Client: Which surface of the target does this binder cover?

Consultant: A mostly helical patch and its adjoining loops on YcgE, an HTH-type transcriptional repressor from Desulfovibrionaceae. Every structure and binding effect here is computed, not measured.

Client: These are the sequences, with the nanobody numbered sequentially rather than by an antibody scheme.

Target: MEDLQEFKRYKIGQAAKAIGVKTYVLRFWEGEFDEIDPIRTESGQRLYTEEHLEIIREIKRLLYDEGLTIDGAKKKLRSREHSDILCEVRDELLAIRNLLKK

Starting nanobody: QVQLQESGGGLVQPGGSLRLSCAASGRIFSDSFMSWFRQAPGKEREFVATAVWGSDFKFYADSVQGRFTVSRDNAKNTVYLQMNSLKPEDTAVYYCAIDRGGSGDDDYLYWGQGTQVTVSS

Structure prediction before any mutation:
């Protein structure tokens, strides 16, 4: 069940309906938020995964529920991304350090 | 509060042109959508075109793509809809709206009164 859901692809109309916005909102957000980056078919049609929808839901929450500007939401998403990367690097450095102690 | 005032509607022959204006009073955030909608008698209101206040982003309904152009004048807080190659099917009341672009009409915060466009020979 989860594996089938992980492979599901949404066209822009389906994604917009699932998120609760008009399709032109998703087109606008794609131009503003590099994090969305939907899959493109050979014909150039946009396809969204569940992971893309999760990112878009977070953008919607930041803009609509928290009332952030576009720039504010960009900064908040990028701040979270940098924090996640730093955690991964820290974990890898700790693993390397433990190997060297031996 | 934001108030919207449309102007520029009228009677025009098929193939003709009109330019609609939507002047906004009050504060408009740079990420606001300013959209044009239209409603013909007995039909549901339909999306025509949109622009974002602080961006070059524009989007058009398929039925008007290539014939209509949306633009804005930031100094005048005004959005324009240039309508070329008009058809009888374009006959409608045209409304300006400003909001975040959520699904459904209830997601728009401010609407203008509308301006009539009639395309007839």
């Amino acid at each position: 069940m989860e594996d089938l859901q992980e492979f599901k692809r949404y066209k822009i109309g389906q994604a917009a309906k699932a998120i609760g916005v008009k399709t032109y909102v998703l087109r606008f957000w794609e131009g503003e938020f590099d994090e969305i980056d939907p899959i493109r078919t050979e014909s150039g049609q946009r396809l969204y995964t569940e992971e893309h929808l999760e990112i878009i839901r977070e953008i919607k929450r930041l803009l609509y529920d928290e009332g952030l500007t576009i720039d504010g939401a960009k900064k908040k998403l990028r701040s979270r991304e940098h924090s996640d990367i730093l955690c991964e690097v820290r974990d890898e450095l700790l693993a390397i350090r433990n190997l060297l102690k031996k | 509060q934001v108030q919207l005032q449309e102007s520029g509607g009228g009677l025009v022959q098929p193939g003709g042109s009109l330019r609609l204006s939507c002047a906004a009073s009050g504060r408009i955030f740079s990420d606001s959508f300013m959209s044009w909608f239209r409603q013909a008698p007995g039909k549901e209101r339909e999306f025509v075109a949109t622009a974002v206040w602080g961006s070059d982003f524009k989007f058009y309904a398929d039925s008007v793509q290539g014939r209509f152009t949306v633009s804005r004048d930031n100094a005048k807080n005004t959005v324009y809809l240039q309508m070329n190659s008009l058809k009888p099917e374009d006959t409608a009341v045209y409304y300006c709206a400003i909001d975040r672009g959520g699904s459904g009409d209830d997601d728009y915060l401010y609407w203008g009164q509308g301006t009539q466009v009639t395309v007839s020979s």

The starting design is our first incumbent, the best so far. Does K58->P/S103->Y make it a better or a worse binder?

Consultant: A far worse one, by prediction. The binder's K58 in CDR2 has no steady contact, while S103 in CDR3 hydrogen-bonds to the backbone of target G20. The mutant has no reliable placement. Proline might distort CDR2 or tyrosine might crowd the interface, but their effects cannot be separated.

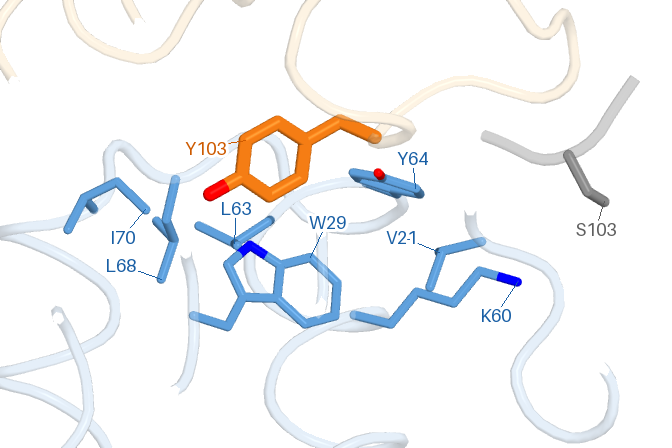
S103->Y is overlaid on the earlier pose near target V21, L63 and Y64, with the old side chain gray, the new one orange and target residues blue. In every panel, a dashed line is a polar contact in that particular model; the text goes by what most predictions agree on, which may be fewer bonds.

Client: Does V52->E disrupt association with the target?

Consultant: Yes, association is predicted to suffer. V52 in CDR2 rests against target F28, and with glutamate the binding geometry becomes uncertain. A charge probably sits poorly against that aromatic ring.

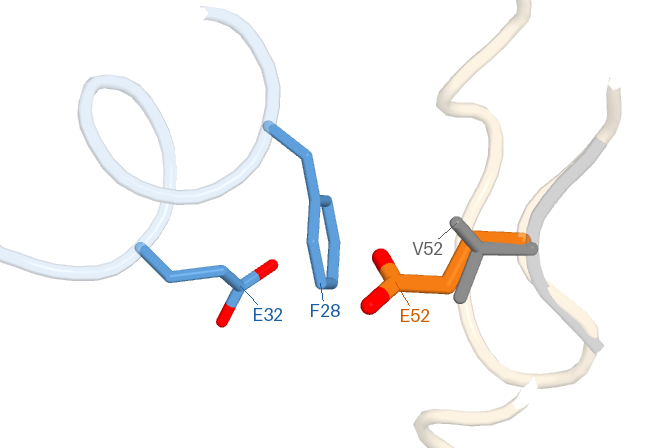
V52->E is overlaid on the earlier pose beside target F28 and E32.

Client: Weaker or stronger: the binder with R100->K?

Consultant: Neither, as modelled. In CDR3, both residues lie against target Y64 and hydrogen-bond to it through their backbone, so arginine's particular tip seems unnecessary.

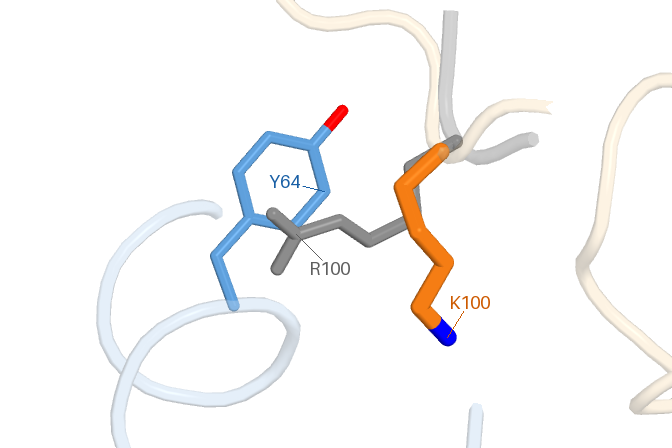
R100->K is shown with target Y64.

Client: Does G101->V show enhanced affinity over the incumbent?

Consultant: No, computed affinity is comparable. G101 in CDR3 makes a backbone-to-backbone hydrogen bond with target K22. Valine instead touches target Y64 and bonds to it through the backbone, apparently an even trade.

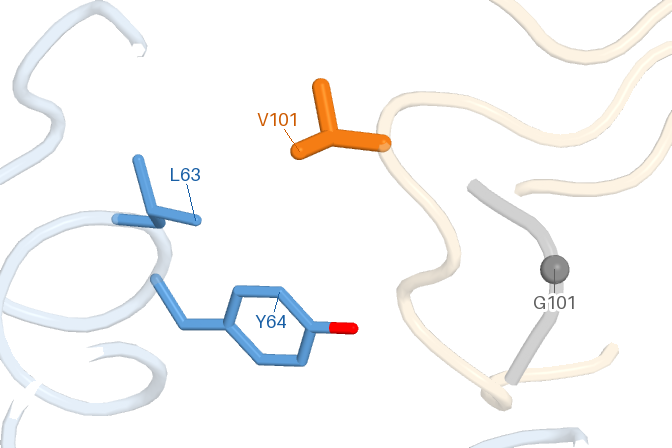
G101->V is shown near target L63 and Y64, with the old binder overlaid on the new pose.

Client: What's S103->A likely to do to binding?

Consultant: Likely nothing. Alanine loses serine's side-chain hydrogen bond to target G20, but keeps the backbone one and nestles against G20 and V21, which may compensate. The starting design remains the incumbent.

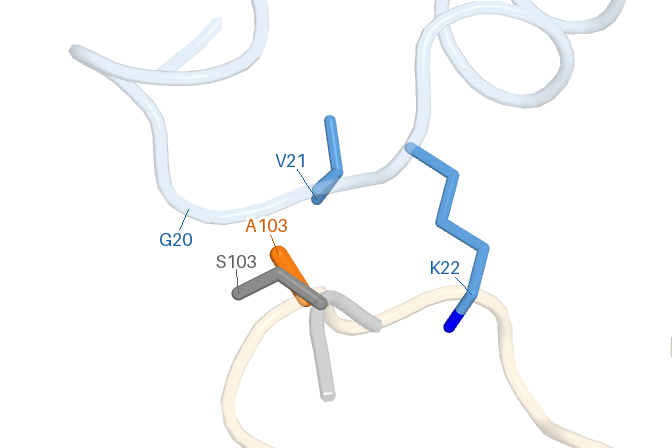
S103->A is shown with target G20, V21 and K22.

Client: Judge the F33->D mutant: does binding drop?

Consultant: Yes, predicted binding drops sharply. F33 in CDR1 sits against target Y24, V25 and F28, whereas the aspartate mutant has no dependable docking position. A short, charged side chain presumably cannot replace a ring on this hydrophobic patch.

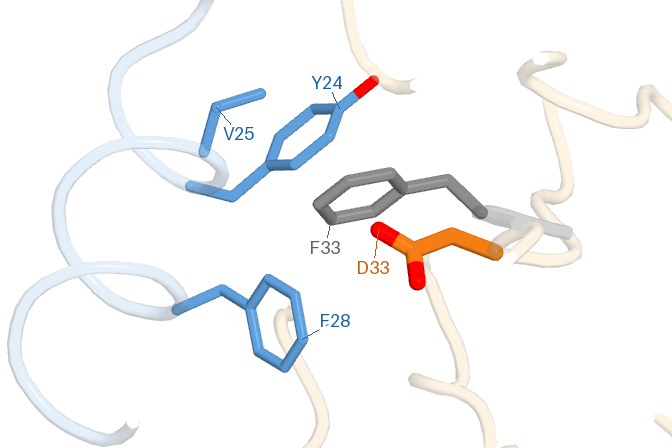
F33->D is overlaid on the earlier pose among target Y24, V25 and F28.

Client: Could you assess whether D99->E makes a better or a worse binder?

Consultant: A far better one, by prediction. D99 in CDR3 makes no lasting contact. Glutamate forms a salt bridge with target K22, and both hydrogen-bonds to and leans on target Y24. Its extra methylene seems to supply the necessary reach. The binder's S103 also gains packing against G20 and a hydrogen bond to the V21 backbone. This mutant becomes the incumbent.

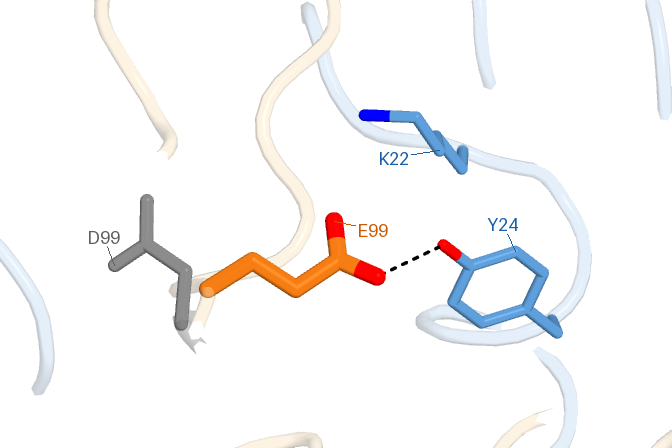
D99->E is shown with target K22 and Y24.

Client: Does D31->F disrupt association?

Consultant: No, modelled association is about the same. D31 in CDR1 touches target I70 and hydrogen-bonds to its backbone. Phenylalanine gives up that bond but contacts target F28, L63 and I70, so nonpolar contact may offset the polar loss. D31 stays.

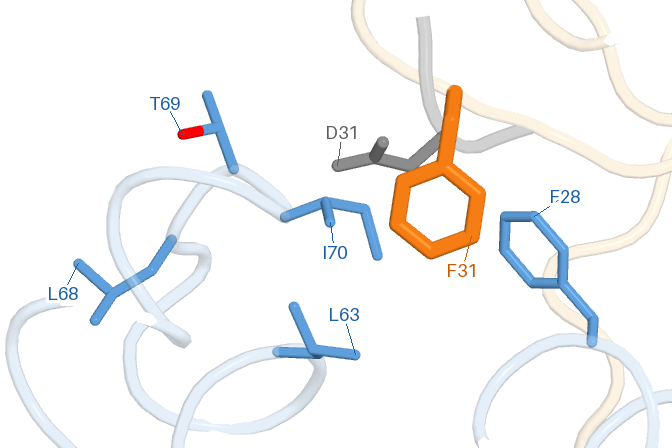
D31->F is shown with target F28, L63, L68, T69 and I70.

Client: Weaker or stronger with F57->V?

Consultant: Much weaker, as computed. F57 in CDR2 spans target Y24, R27 and F28, and the valine mutant cannot be placed with confidence. Valine is hydrophobic too, so the ring's size or flat shape probably matters.

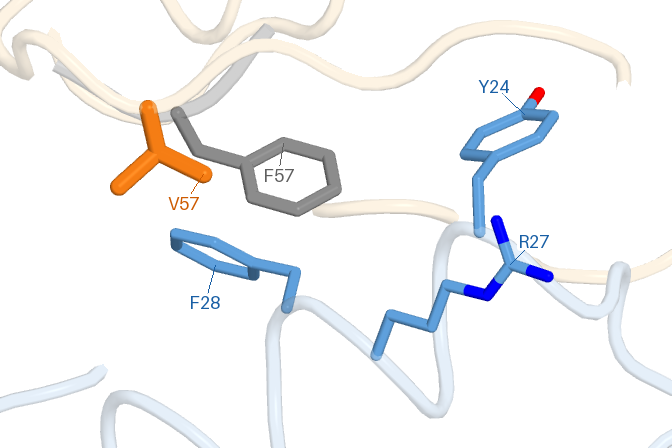
F57->V is shown with target Y24, R27 and F28.

Client: Does S55->H show enhanced affinity over the incumbent?

Consultant: Yes, predicted affinity is enhanced. S55 in CDR2 touches only target F28, while histidine reaches I70 as well. The broader coverage plausibly outweighs the loss of S103's recently gained contacts with G20 and V21. The incumbent now carries E99 and H55.

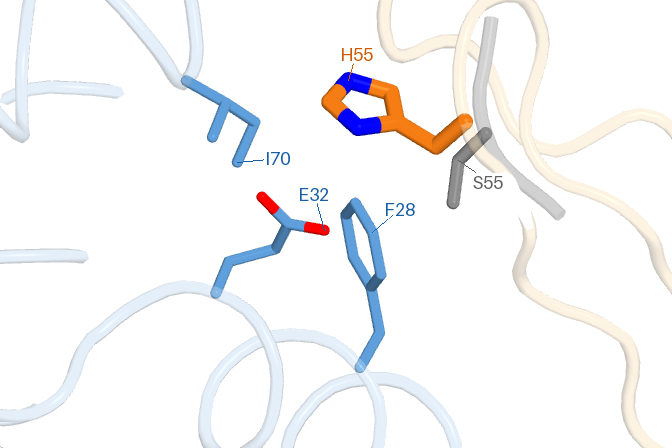
S55->H is shown with target F28, E32 and I70.

Client: What's F59->E likely to do to binding?

Consultant: Likely little. F59 in CDR2 lies against target Y24 and R27. Glutamate keeps both contacts and adds a salt bridge to R27, while the binder's Y108 loses a hydrogen bond to K22. Having a positive partner may be why an acid is tolerated here. F59 is retained.

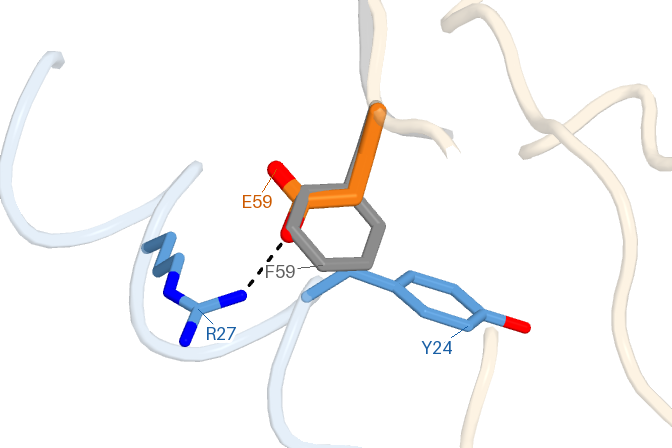
F59->E is shown with target Y24 and R27.

Client: Judge G104->S/Y108->F: does binding drop?

Consultant: No, it is predicted to climb. Both positions are in CDR3. Residue 104 has no steady contact either way, and F108 only grazes target K22, to which Y108 hydrogen-bonded. Elsewhere, E99 gains packing against Y24, and S103 recovers its contacts with G20 and V21. The loop may be better seated, though neither substitution can be credited alone. Both join the incumbent.

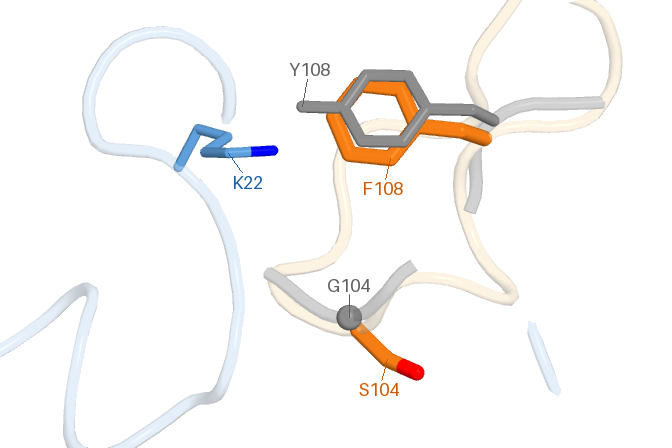
G104->S/Y108->F is shown with target K22.

Client: Would E99->D/S103->A give a better or a worse binder?

Consultant: A far worse one, by prediction. Aspartate hydrogen-bonds to target Y24 but loses the packing there and the K22 salt bridge. Alanine keeps its backbone bond and packing with G20, but lacks serine's side-chain bonds to G20 and V21. The binder's R100 also stops resting on Y64. Since S103->A alone was neutral in the starting design, the shortened acid is the likelier cause.

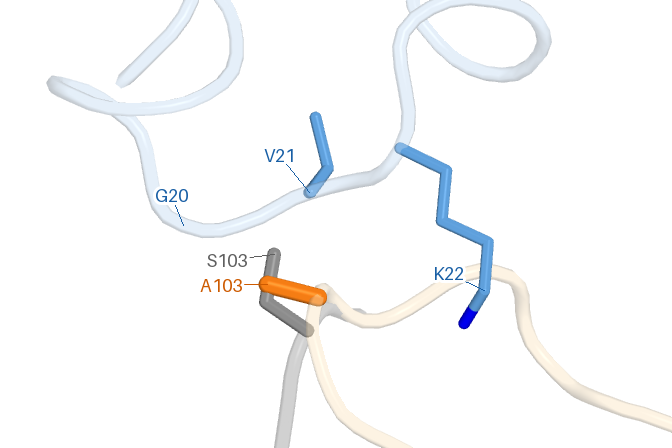
The S103->A substitution is shown with target G20, V21 and K22.

Client: Does H55->G disrupt association?

Consultant: Yes, severely, as modelled. In the incumbent, H55 contacts target F28 and I70 and also hydrogen-bonds to E32. Glycine makes no steady contact. Hydrogen bonds also vanish from binder D31 to I70, G102 to Y64 and S103 to V21, suggesting that histidine helps steady the wider interface.

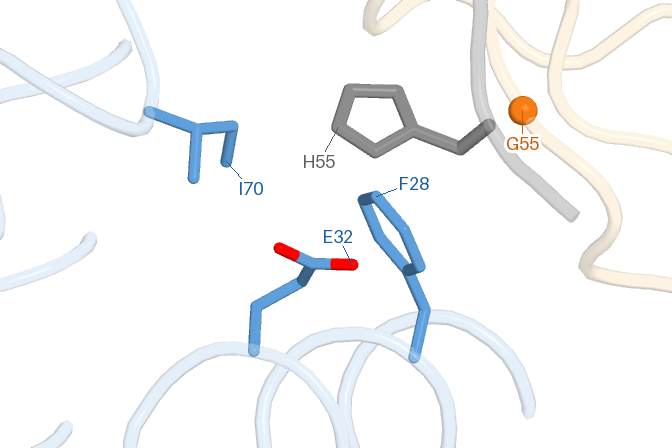
H55->G is shown with target F28, E32 and I70.

Client: Weaker or stronger with E99->G/L109->M?

Consultant: Weaker, as computed. Glycine loses all of glutamate's contacts with target K22 and Y24, while position 109 in CDR3 has no stable contact as leucine or methionine. The binder's G102 also loses backbone bonds to K22 and Y64, and S103 its bond to V21. Removing glutamate is the likelier explanation, though it is not isolated here.

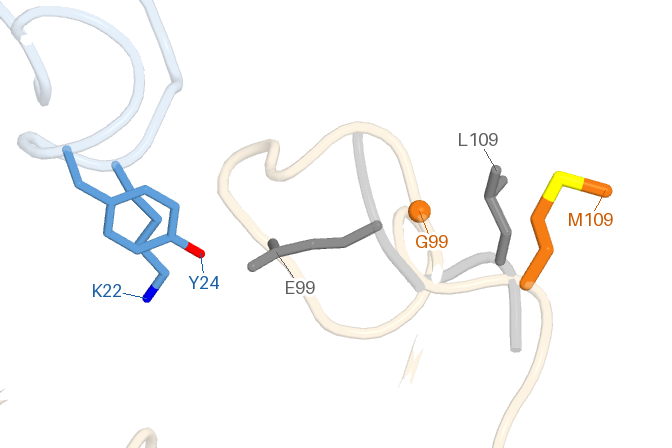
E99->G/L109->M is shown with target K22 and Y24.

Client: Does T50->I/G101->A show enhanced affinity over the incumbent?

Consultant: No, predicted affinity is greatly diminished. T50 in CDR2 touches target Y24, and G101 pairs with the K22 backbone, but the mutant has no trustworthy bound arrangement. Position 101 tolerated valine in the starting design, so isoleucine crowding Y24 is a possibility, although the blame cannot be assigned.

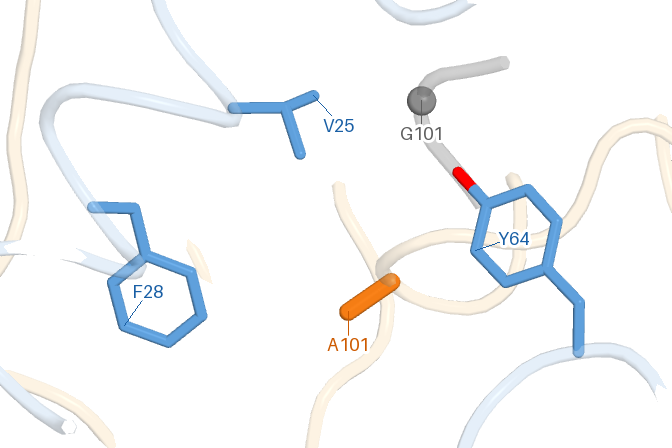
The G101->A substitution is overlaid on the earlier pose near target V25, F28 and Y64.

Client: Which design is best overall?

Consultant: The one carrying S55->H/D99->E/G104->S/Y108->F. It is predicted to bind far better than the start, with a confidently modelled interface.

Final nanobody: QVQLQESGGGLVQPGGSLRLSCAASGRIFSDSFMSWFRQAPGKEREFVATAVWGHDFKFYADSVQGRFTVSRDNAKNTVYLQMNSLKPEDTAVYYCAIERGGSSDDDFLYWGQGTQVTVSS

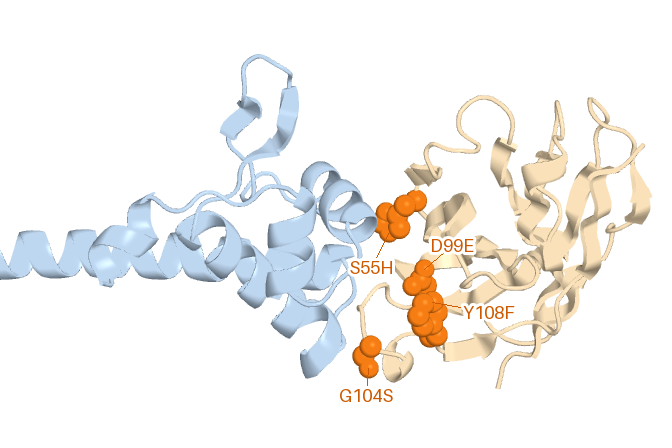
The final complex is shown with the target pale blue, the binder pale orange and the side chains that differ from the start as orange spheres.

Client: So what does this target want from a binder?

Consultant: The predictions favor hydrophobic cover over target Y24, V25 and F28, with rings at binder positions 33 and 57 and valine at 52. Binder F47, T50 and F59 complete the surroundings of Y24. They also favor glutamate at 99, long enough to reach target K22 and Y24, and histidine at 55, meeting F28, I70 and E32.

Binder residues 100 to 103 hold target G20, V21, K22 and Y64 largely through backbone hydrogen bonds, and tolerate some side-chain changes. Positions 31 and 59 also allow alternatives, while S104 and F108 are supported only as a pair. The predictions argue against acids at 33 or 52, shrinking 55, 57 or 99, and the combinations K58->P/S103->Y and T50->I/G101->A.